# Mutating a minibinder against CheD

The target was the probable chemoreceptor glutamine deamidase CheD from Geobacteraceae.

Target sequence: MNIQPASLPHFFLKPGDMAFAEQSCVISTLLGSCVAITMTSRRLGIGAICHALLPACQDRNRCNGCTELFRHVECSVQGMIEAFLVRGVPCSGIEAKLFGGADMFRTDTARDGEYSVGRQNIDKARNTLAAEGIRLVATDVGGTQGRKIIFYPHTGEVFLRRLTSMALAGGMSAARRTRGQVS

Starting binder sequence: MRKLLLAIAYEGGKTAKVYEEDGKIKVVYDDEEVDFDTLAQAVEWVFFHLVDAGYDKEAKEFVKQFLQ

Here is the predicted structure of the unmutated complex.
């Protein structure tokens, strides 16, 4: 009888961080306009996840020794690719998934020449992954709701729960669920 | 010196606070500190953490402060 462990080590990923896992664990994060990108090697059963805040870095002169690499989508993709490469996994061996990029305040509508940060993050992630030849195999992006995601690096599985959005008077409605008291 | 921008109290006298310090936005929540580049993303982060923890009323009140 094969019985999987009832629990695995659980880590919470903060904005601007990246985690690379070579062993079984669970990594969770909460997303608003930020995006999370997961990368997995099916061959090796390893994976990585980032939590990026903004699409691209403004200061390319400070890339050597940068401590803010994983705050930006573009740099995060490149940094994770390098982490896989040094472990013998080329881009063709990576599967990626993309989550987040909500527009909680609904700034995408009716504004000339400007997209929400969430949309900018989504677009940058799609474009950067495509330019690097990485298969994007699943997405759950955009809208107005935040997301809690739970990533299993050893299998590549991601579970997702949408969070209650801000309901605004004058034209928006949101479904609201009662949760148990936390103490 | 950090400048307090927004705050909300929730269960047990706990607080979530958003500061400006040295051109950065800092959130202090549940004894953790996280930096953001914009106030809007800091407010999102506080809102969704409060909602995830079951403090929907406080989360909404917090965002109303920001939207004023």
């Amino acid at each position: 009888m094969n019985i999987q462990p009832a629990s695995l080590p659980h880590f919470f990923l903060k904005p601007g961080d990246m985690a690379f896992a070579e062993q079984s664990c669970v990594i969770s994060t909460l997303l608003g306009s930020c995006v999370a990108i997961t990368m997995t090697s099916r061959r090796l059963g390893i994976g990585a996840i980032c939590h990026a805040l903004l699409p691209a870095c403004q200061d390319r002169n400070r890339c050597n020794g940068c401590t803010e690499l994983f705050r930006h989508v573009e740099c995060s993709v490149q940094g994770m690719i390098e982490a896989f490469l040094v472990r013998g996994v080329p881009c063709s061996g990576i599967e990626a998934k993309l989550f987040g990029g909500a527009d909680m305040f609904r700034t995408d509508t009716a504004r000339d020449g400007e997209y929400s940060v969430g949309r900018q993050n989504i677009d940058k992630a799609r474009n950067t992954l495509a330019a690097e030849g990485i298969r994007l195999v699943a997405t759950d992006v955009g809208g107005t709701q935040g997301r809690k995601i739970i990533f299993y690096p050893h299998t590549g599985e991601v579970f997702l729960r949408r969070l209650t959005s801000m309901a605004l008077a004058g034209g928006m409605s949101a479904a609201r669920r009662t949760r148990g008291q936390v103490s | 010196m950090r400048k307090l921008l927004l705050a909300i109290a929730y269960e047990g006298g706990k607080t979530a606070k958003v500061y400006e310090e040295d051109g950065k936005i800092k959130v202090v929540y549940d004894d953790e500190e996280v930096d953001f580049d914009t106030l809007a993303q800091a407010v999102e982060w506080v809102f969704f953490h409060l909602v995830d923890a079951g403090y929907d009323k406080e989360a909404k009140e917090f965002v109303k402060q920001f939207l004023q």

All structures and all effects on binding described here were computed predictions, not measurements.

Trial 1. Our calculations indicated that Asp35Ile with Gln41Phe strongly disfavored complex formation. Gln41, in the binder's first helix, had hydrogen-bonded to target Ser33 and the backbone of target Leu53. Phenylalanine, which lacks a polar group, instead lay against target Leu54 and Val117. In the binder's fourth strand, Ile35 kept the backbone hydrogen bond to target Arg71, so the lost glutamine bonds were the likelier cause.

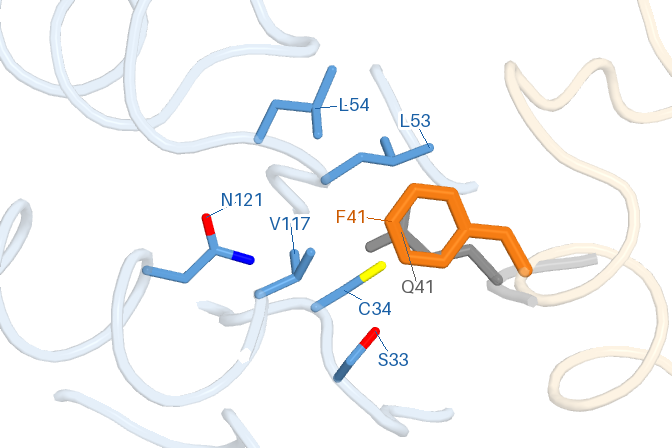
Gln41Phe near target Ser33, Leu53, Leu54 and Val117, with the old side chain gray, the new one orange and target residues blue. Dashes in these pictures mark polar contacts in a single prediction; the text counts only contacts that most of the models share.

Trial 2. The Phe36Leu, Asp52Tyr variant was predicted to be a much worse binder than the best design so far. It could not be placed reliably on the target. Binder Phe36 had covered target Pro15 and Leu53, while Asp52, in the first helix, had formed salt bridges with target Lys148 and Arg161. Neutral tyrosine cannot replace that charge and leucine offers less surface, so either change may have been costly.

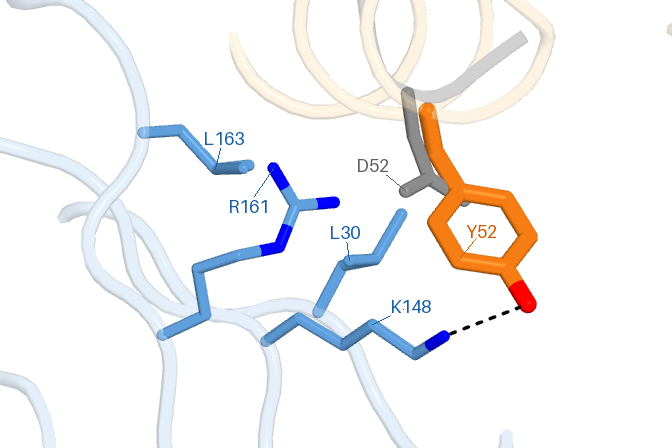
Asp52Tyr with target Leu30, Lys148, Arg161 and Leu163.

Trial 3. In modelled binding, the Ala40Pro, Glu44Ala variant greatly underperformed the best design so far. Glu44, in the binder's first helix, had hydrogen-bonded to both the side chain and backbone of target Ser33, whereas alanine only grazed target Met104 and Phe105. Pro40 sat closer against target Phe105 than alanine had, but proline lacks a backbone amide hydrogen and can strain a helix. Lost bonds and strain were both plausible explanations.

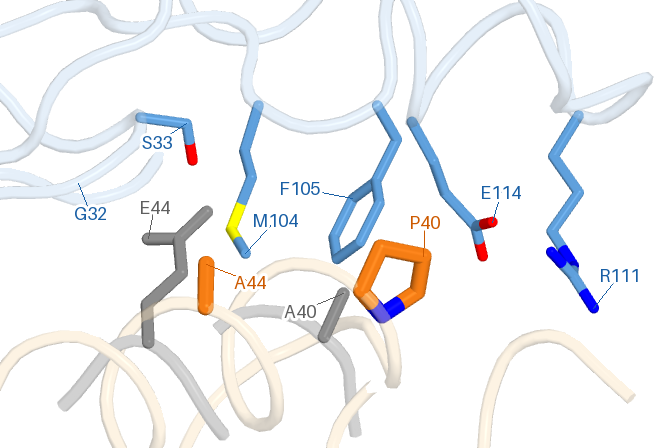
Glu44Ala and Ala40Pro with target Gly32, Ser33, Met104 and Phe105.

Trial 4. Our calculations indicated that Asp37Glu with Thr38Leu, both in a binder loop, favored complex formation. Glu37 retained aspartate's contact with target Leu54 and salt bridge to target Arg71, although it neared the like charge of target Glu68. Thr38 had made no lasting contact, but leucine reached target Leu54 and Val117. Covering this nonpolar patch probably helped, though neither mutation was tested alone. Both were carried forward.

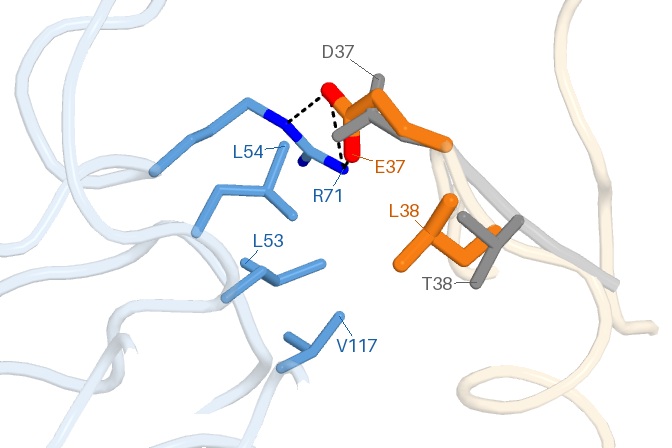
Asp37Glu and Thr38Leu with target Leu53, Leu54, Arg71 and Val117.

Trial 5. The Phe36Trp, Gln41Tyr variant was expected to be a far poorer binder than the best design so far. No dependable bound arrangement emerged. Tryptophan may have been too bulky for the binder strand's contact with target Pro15 and Leu53, and tyrosine may have been unable to reproduce the hydrogen bonds of binder Gln41.

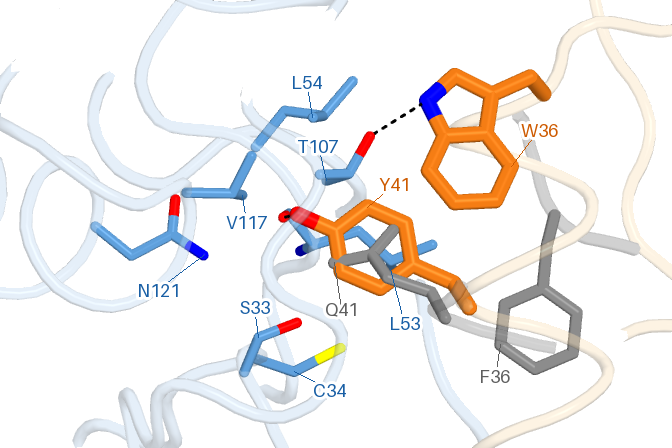
Gln41Tyr and Phe36Trp with target Ser33, Leu53, Leu54 and Val117.

Trial 6. Predicted binding of the Ala40Leu, Val43Ile variant paralleled that of the best design so far. Both positions, in the binder's first helix, touched target Phe105 before and after. The larger side chains found no new partner, which may explain why extra hydrophobic bulk brought no gain. Neither mutation was kept.

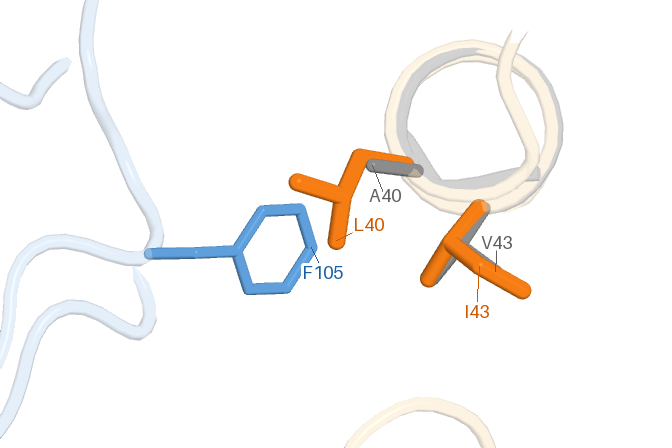
Ala40Leu and Val43Ile beside target Phe105.

Trial 7. Our calculations indicated that Glu37Gly with Gln41Ser heavily disfavored complex formation. Glycine in the binder loop gave up the contact with target Leu54 and the salt bridge to target Arg71. Binder Ser41 still hydrogen-bonded to target Ser33 but no longer to the backbone of target Leu53, presumably because it was too short. Either loss could have mattered.

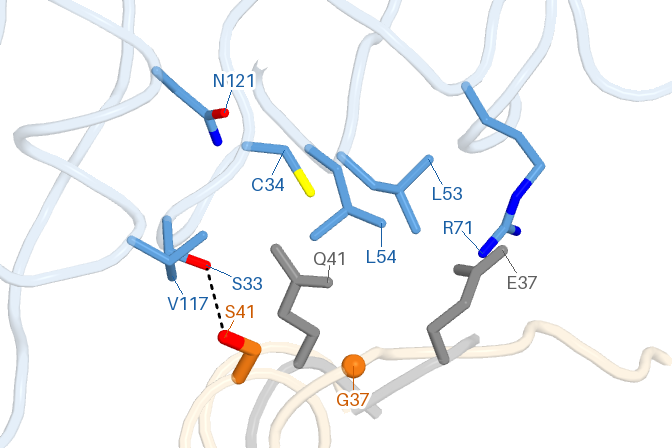
Gln41Ser and Glu37Gly with target Ser33, Leu53, Leu54 and Arg71.

Trial 8. The Trp45Val, Lys64Phe variant was modelled as a much weaker binder than the best design so far. Trp45, in the binder's first helix, had rested on target Phe12 and Pro15, but valine scarcely reached Pro15. Position 64, in the second helix, had no stable target contact with either residue. The binder shifted, breaking the salt bridges from its Lys24 to target Glu68 and its Glu37 to target Arg71. Valine, short and poorly suited to helices, may have unsettled the fit.

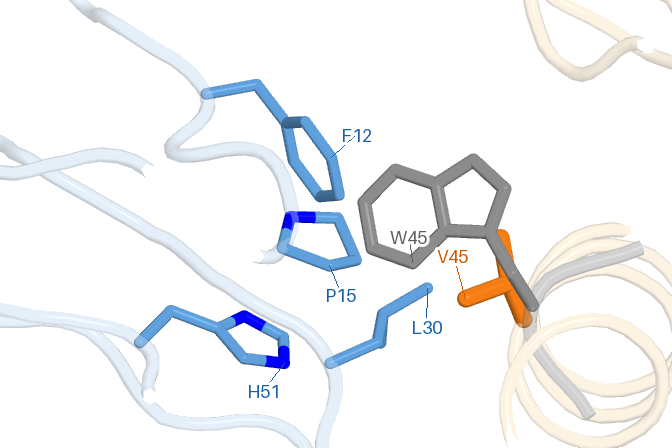
Trp45Val with target Phe12, Pro15, Leu30 and His51.

Trial 9. In computed binding, the Gln41His, Phe48His variant fell far short of the best design so far. Binder His41 kept the hydrogen bond to target Ser33 and touched target Leu53 and Leu54, but lost the bond to the Leu53 backbone. Binder Leu38 also left its nonpolar patch. In the first helix, His48 occupied roughly phenylalanine's site against target Met104, Gly146 and Leu163, where a polar ring was probably less suitable.

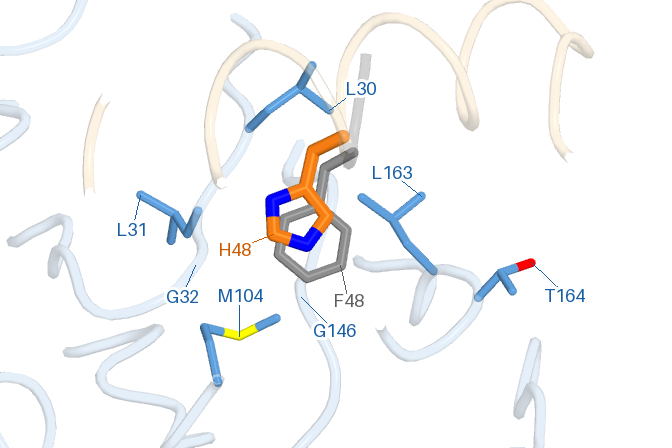
Phe48His with target Leu30, Met104, Gly146 and Leu163.

Trial 10. Our calculations indicated that Glu32Phe with Gln41Tyr disfavored complex formation. In the binder's fourth strand, Glu32 had only brushed target Lys14, whereas phenylalanine lay against it and target Phe12. Binder Tyr41 exchanged glutamine's hydrogen bonds for contact with target Val117, while binder Leu38 lost hold of that residue and target Leu54. The new nonpolar contacts apparently did not repay these losses.

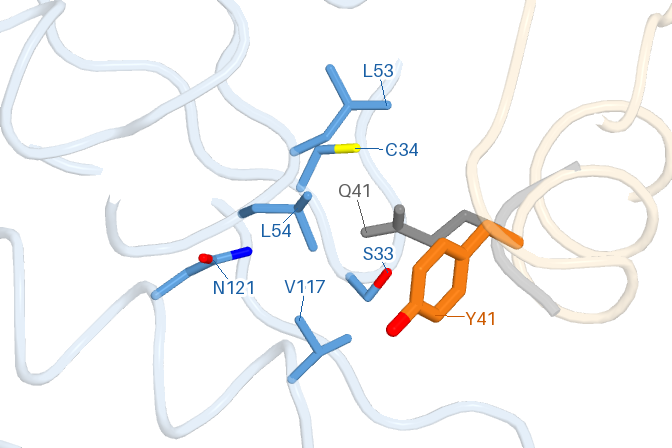
Gln41Tyr with target Ser33, Leu53, Leu54 and Val117.

Trial 11. The Glu44Gly, Lys64Tyr variant was predicted to bind much more poorly than the best design so far. Binder Glu44 had hydrogen-bonded to target Ser33 and fitted against target Gly32, Met104 and Phe105. Glycine left only glancing contacts and tends to loosen helices. Binder Tyr64 merely skimmed target Ala169 and Met172. Together with trial 3, this suggested that the glutamate was an anchor.

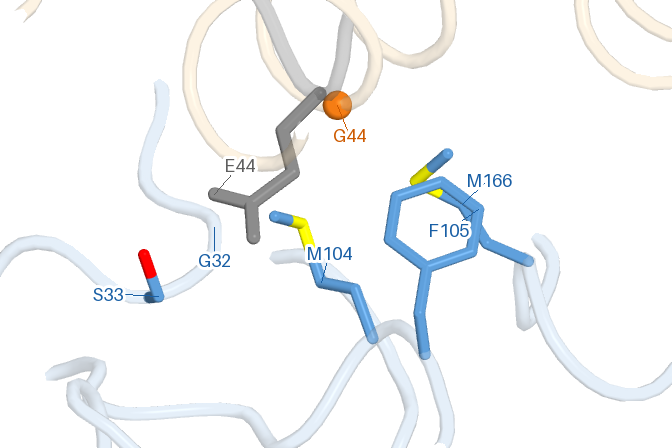
Glu44Gly with target Gly32, Ser33, Met104 and Phe105.

Trial 12. The modelled binding of the Ala40Trp, Phe47Val variant lagged far behind the best design so far. Binder Trp40 extended beyond target Phe105 to Ser33 and Val117, while binder Leu38 lost its contacts with target Leu54 and Val117, perhaps crowded out. On the same helix, Val47 kept phenylalanine's contact with target Met104 but not with Ser165. The two effects could not be separated.

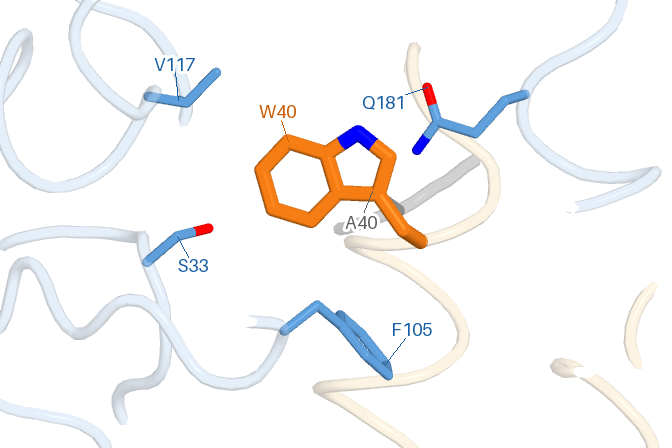
Ala40Trp with target Ser33, Phe105 and Val117.

Trial 13. Our calculations indicated that Ala40Ile with Val63His disfavored complex formation. Binder Ile40 touched target Phe105, as alanine had. In the second helix, Val63 had met target Phe105 and Met166, but histidine kept only Phe105. Since leucine had been tolerated at position 40, the polar ring beside nonpolar partners was the likelier cause, although isoleucine's branching may have contributed.

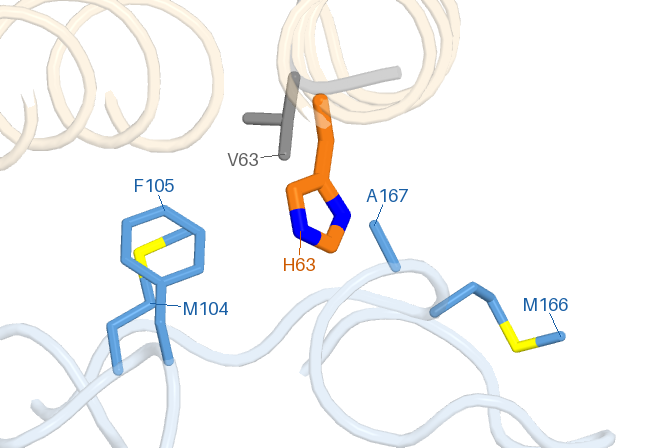
Val63His with target Met104, Phe105 and Met166.

Trial 14. The Trp45Glu, Phe48Tyr variant was predicted to be about as good a binder as the best design so far. Binder Glu45 kept contact with target Pro15 but lost Phe12. Binder Tyr48 stayed against target Met104, Gly146 and Leu163 and added hydrogen bonds to the backbone of target Gly146 and Thr164. A gain may have offset a loss, or both changes may have been mild. Neither was kept.

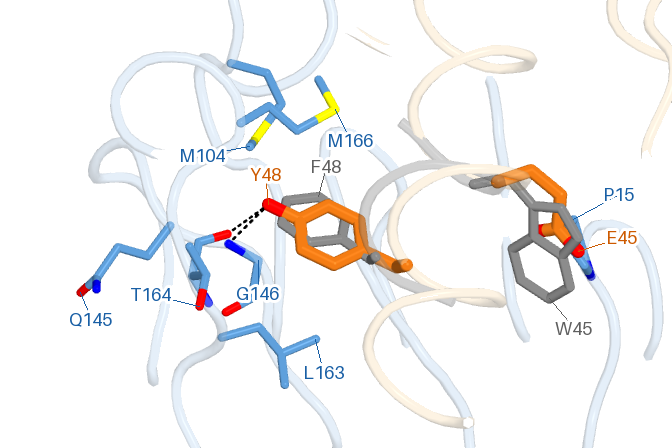
Phe48Tyr and Trp45Glu with target Pro15, Met104, Gly146, Leu163 and Thr164.

Trial 15. In predicted binding, the Ala40Gln, His49Trp variant outperformed the best design so far. Binder Gln40 touched target Phe105, like alanine. Further along the first helix, Trp49 kept histidine's contact with target Phe12 but lost Leu30. Small contacts came and went elsewhere, and none clearly explained the gain, although the larger ring may have suited Phe12. Both mutations were carried forward.

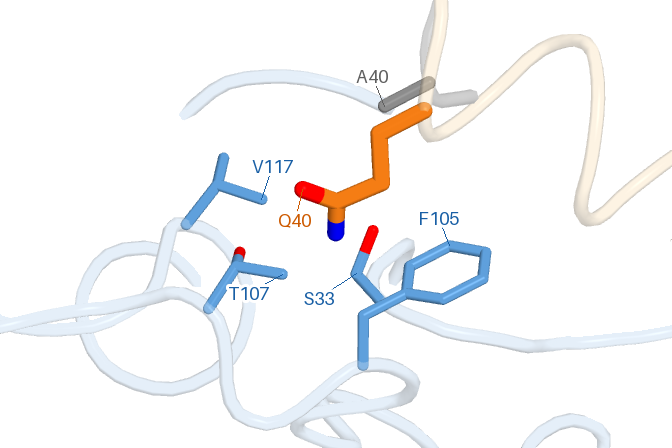
Ala40Gln with target Ser33, Phe105, Thr107 and Val117.

Trial 16. Our calculations indicated that Phe48Leu with Lys64Met favored complex formation. Binder Leu48 retained contacts with target Leu30, Met104, Gly146 and Leu163, and exchanged Met166 for Leu31. Binder Val43 and Glu44 regained target Phe105, and binder Phe47 regained target Met104. Binder Met64 lost lysine's contact with target Gly170 and made no lasting replacement. The smaller leucine may have let the helix settle, though its effect was not isolated. Both mutations were carried forward.

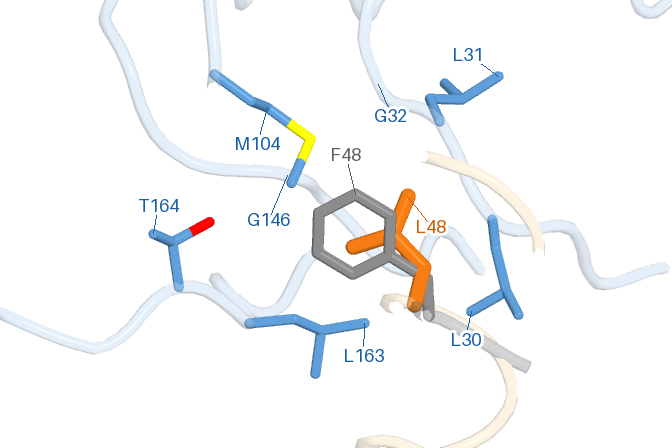
Phe48Leu with target Leu30, Leu31, Met104, Gly146 and Leu163.

Trial 17. The Lys24Arg, Val34Thr variant was expected to bind about as well as the best design so far. In the binder's third strand, Arg24 preserved the salt bridge to target Glu68 but approached the like charge of target Arg71, which gained a salt bridge with binder Asp35. Binder Thr34, similar in shape to valine, still touched target Pro15. These conservative changes seemed to leave the balance intact and were not kept.

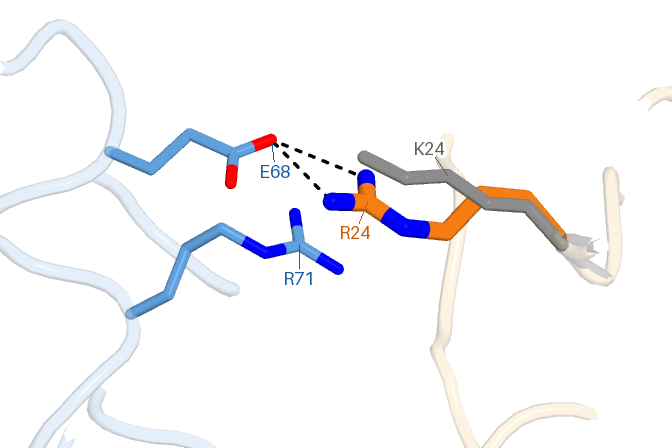
Lys24Arg with target Glu68 and Arg71.

Trial 18. In computed binding, the Glu44Met, Leu48Gln variant greatly underperformed the best design so far. Its position on the target was too uncertain to assign contacts. Methionine could not supply the hydrogen bonds from binder Glu44 to target Ser33, and glutamine put a polar amide where binder Leu48 had met mostly nonpolar residues. Either mismatch might have been enough.

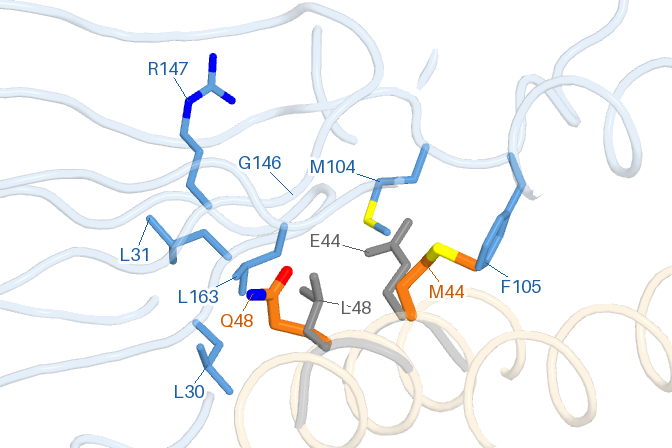
Glu44Met and Leu48Gln, overlaid on the earlier design's pose, with target Leu30, Leu31, Met104, Phe105 and Leu163.

The best design overall came from trial 16 and carried Asp37Glu, Thr38Leu, Ala40Gln, Phe48Leu, His49Trp and Lys64Met. Its interface was modelled with confidence, and it was predicted to bind far better than the starting design.

Final binder sequence: MRKLLLAIAYEGGKTAKVYEEDGKIKVVYDDEEVDFELLQQAVEWVFLWLVDAGYDKEAKEFVMQFLQ

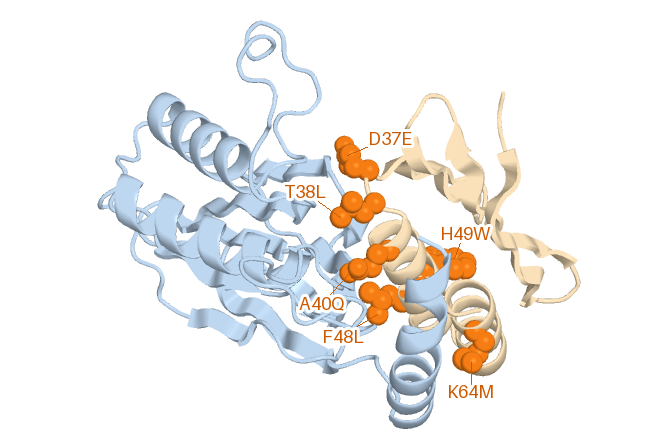
The final complex, with the target pale blue, the binder pale orange and side chains that differ from the start as orange spheres.

Because mutations came in pairs, the preferences at single positions remained inferences. The predictions favored a binder helix anchored by Gln41 and Glu44, both hydrogen-bonding to target Ser33, with Gln41 also reaching the target Leu53 backbone. Every variant that replaced either was predicted to bind worse. Around this polar center, they favored nonpolar binder side chains: Phe36 against target Pro15 and Leu53, Leu38 against Leu54 and Val117, Phe47 against Met104, Val63 against Phe105, and Leu48 against Leu30, Leu31, Met104 and Leu163. Binder Trp45 and Trp49 supplied rings near target Phe12, although glutamate at 45 was tolerated alongside Tyr48. The favored design also kept complementary charges, with binder Asp52 facing target Lys148 and Arg161, Glu37 facing Arg71, and Lys24 facing Glu68.

The predictions argued against trading the anchoring hydrogen bonds for hydrophobic contact or removing the charges at binder positions 37 and 52. They also discouraged proline or tryptophan at binder position 40, valine at 45, and histidine or glutamine at the largely nonpolar site met by position 48.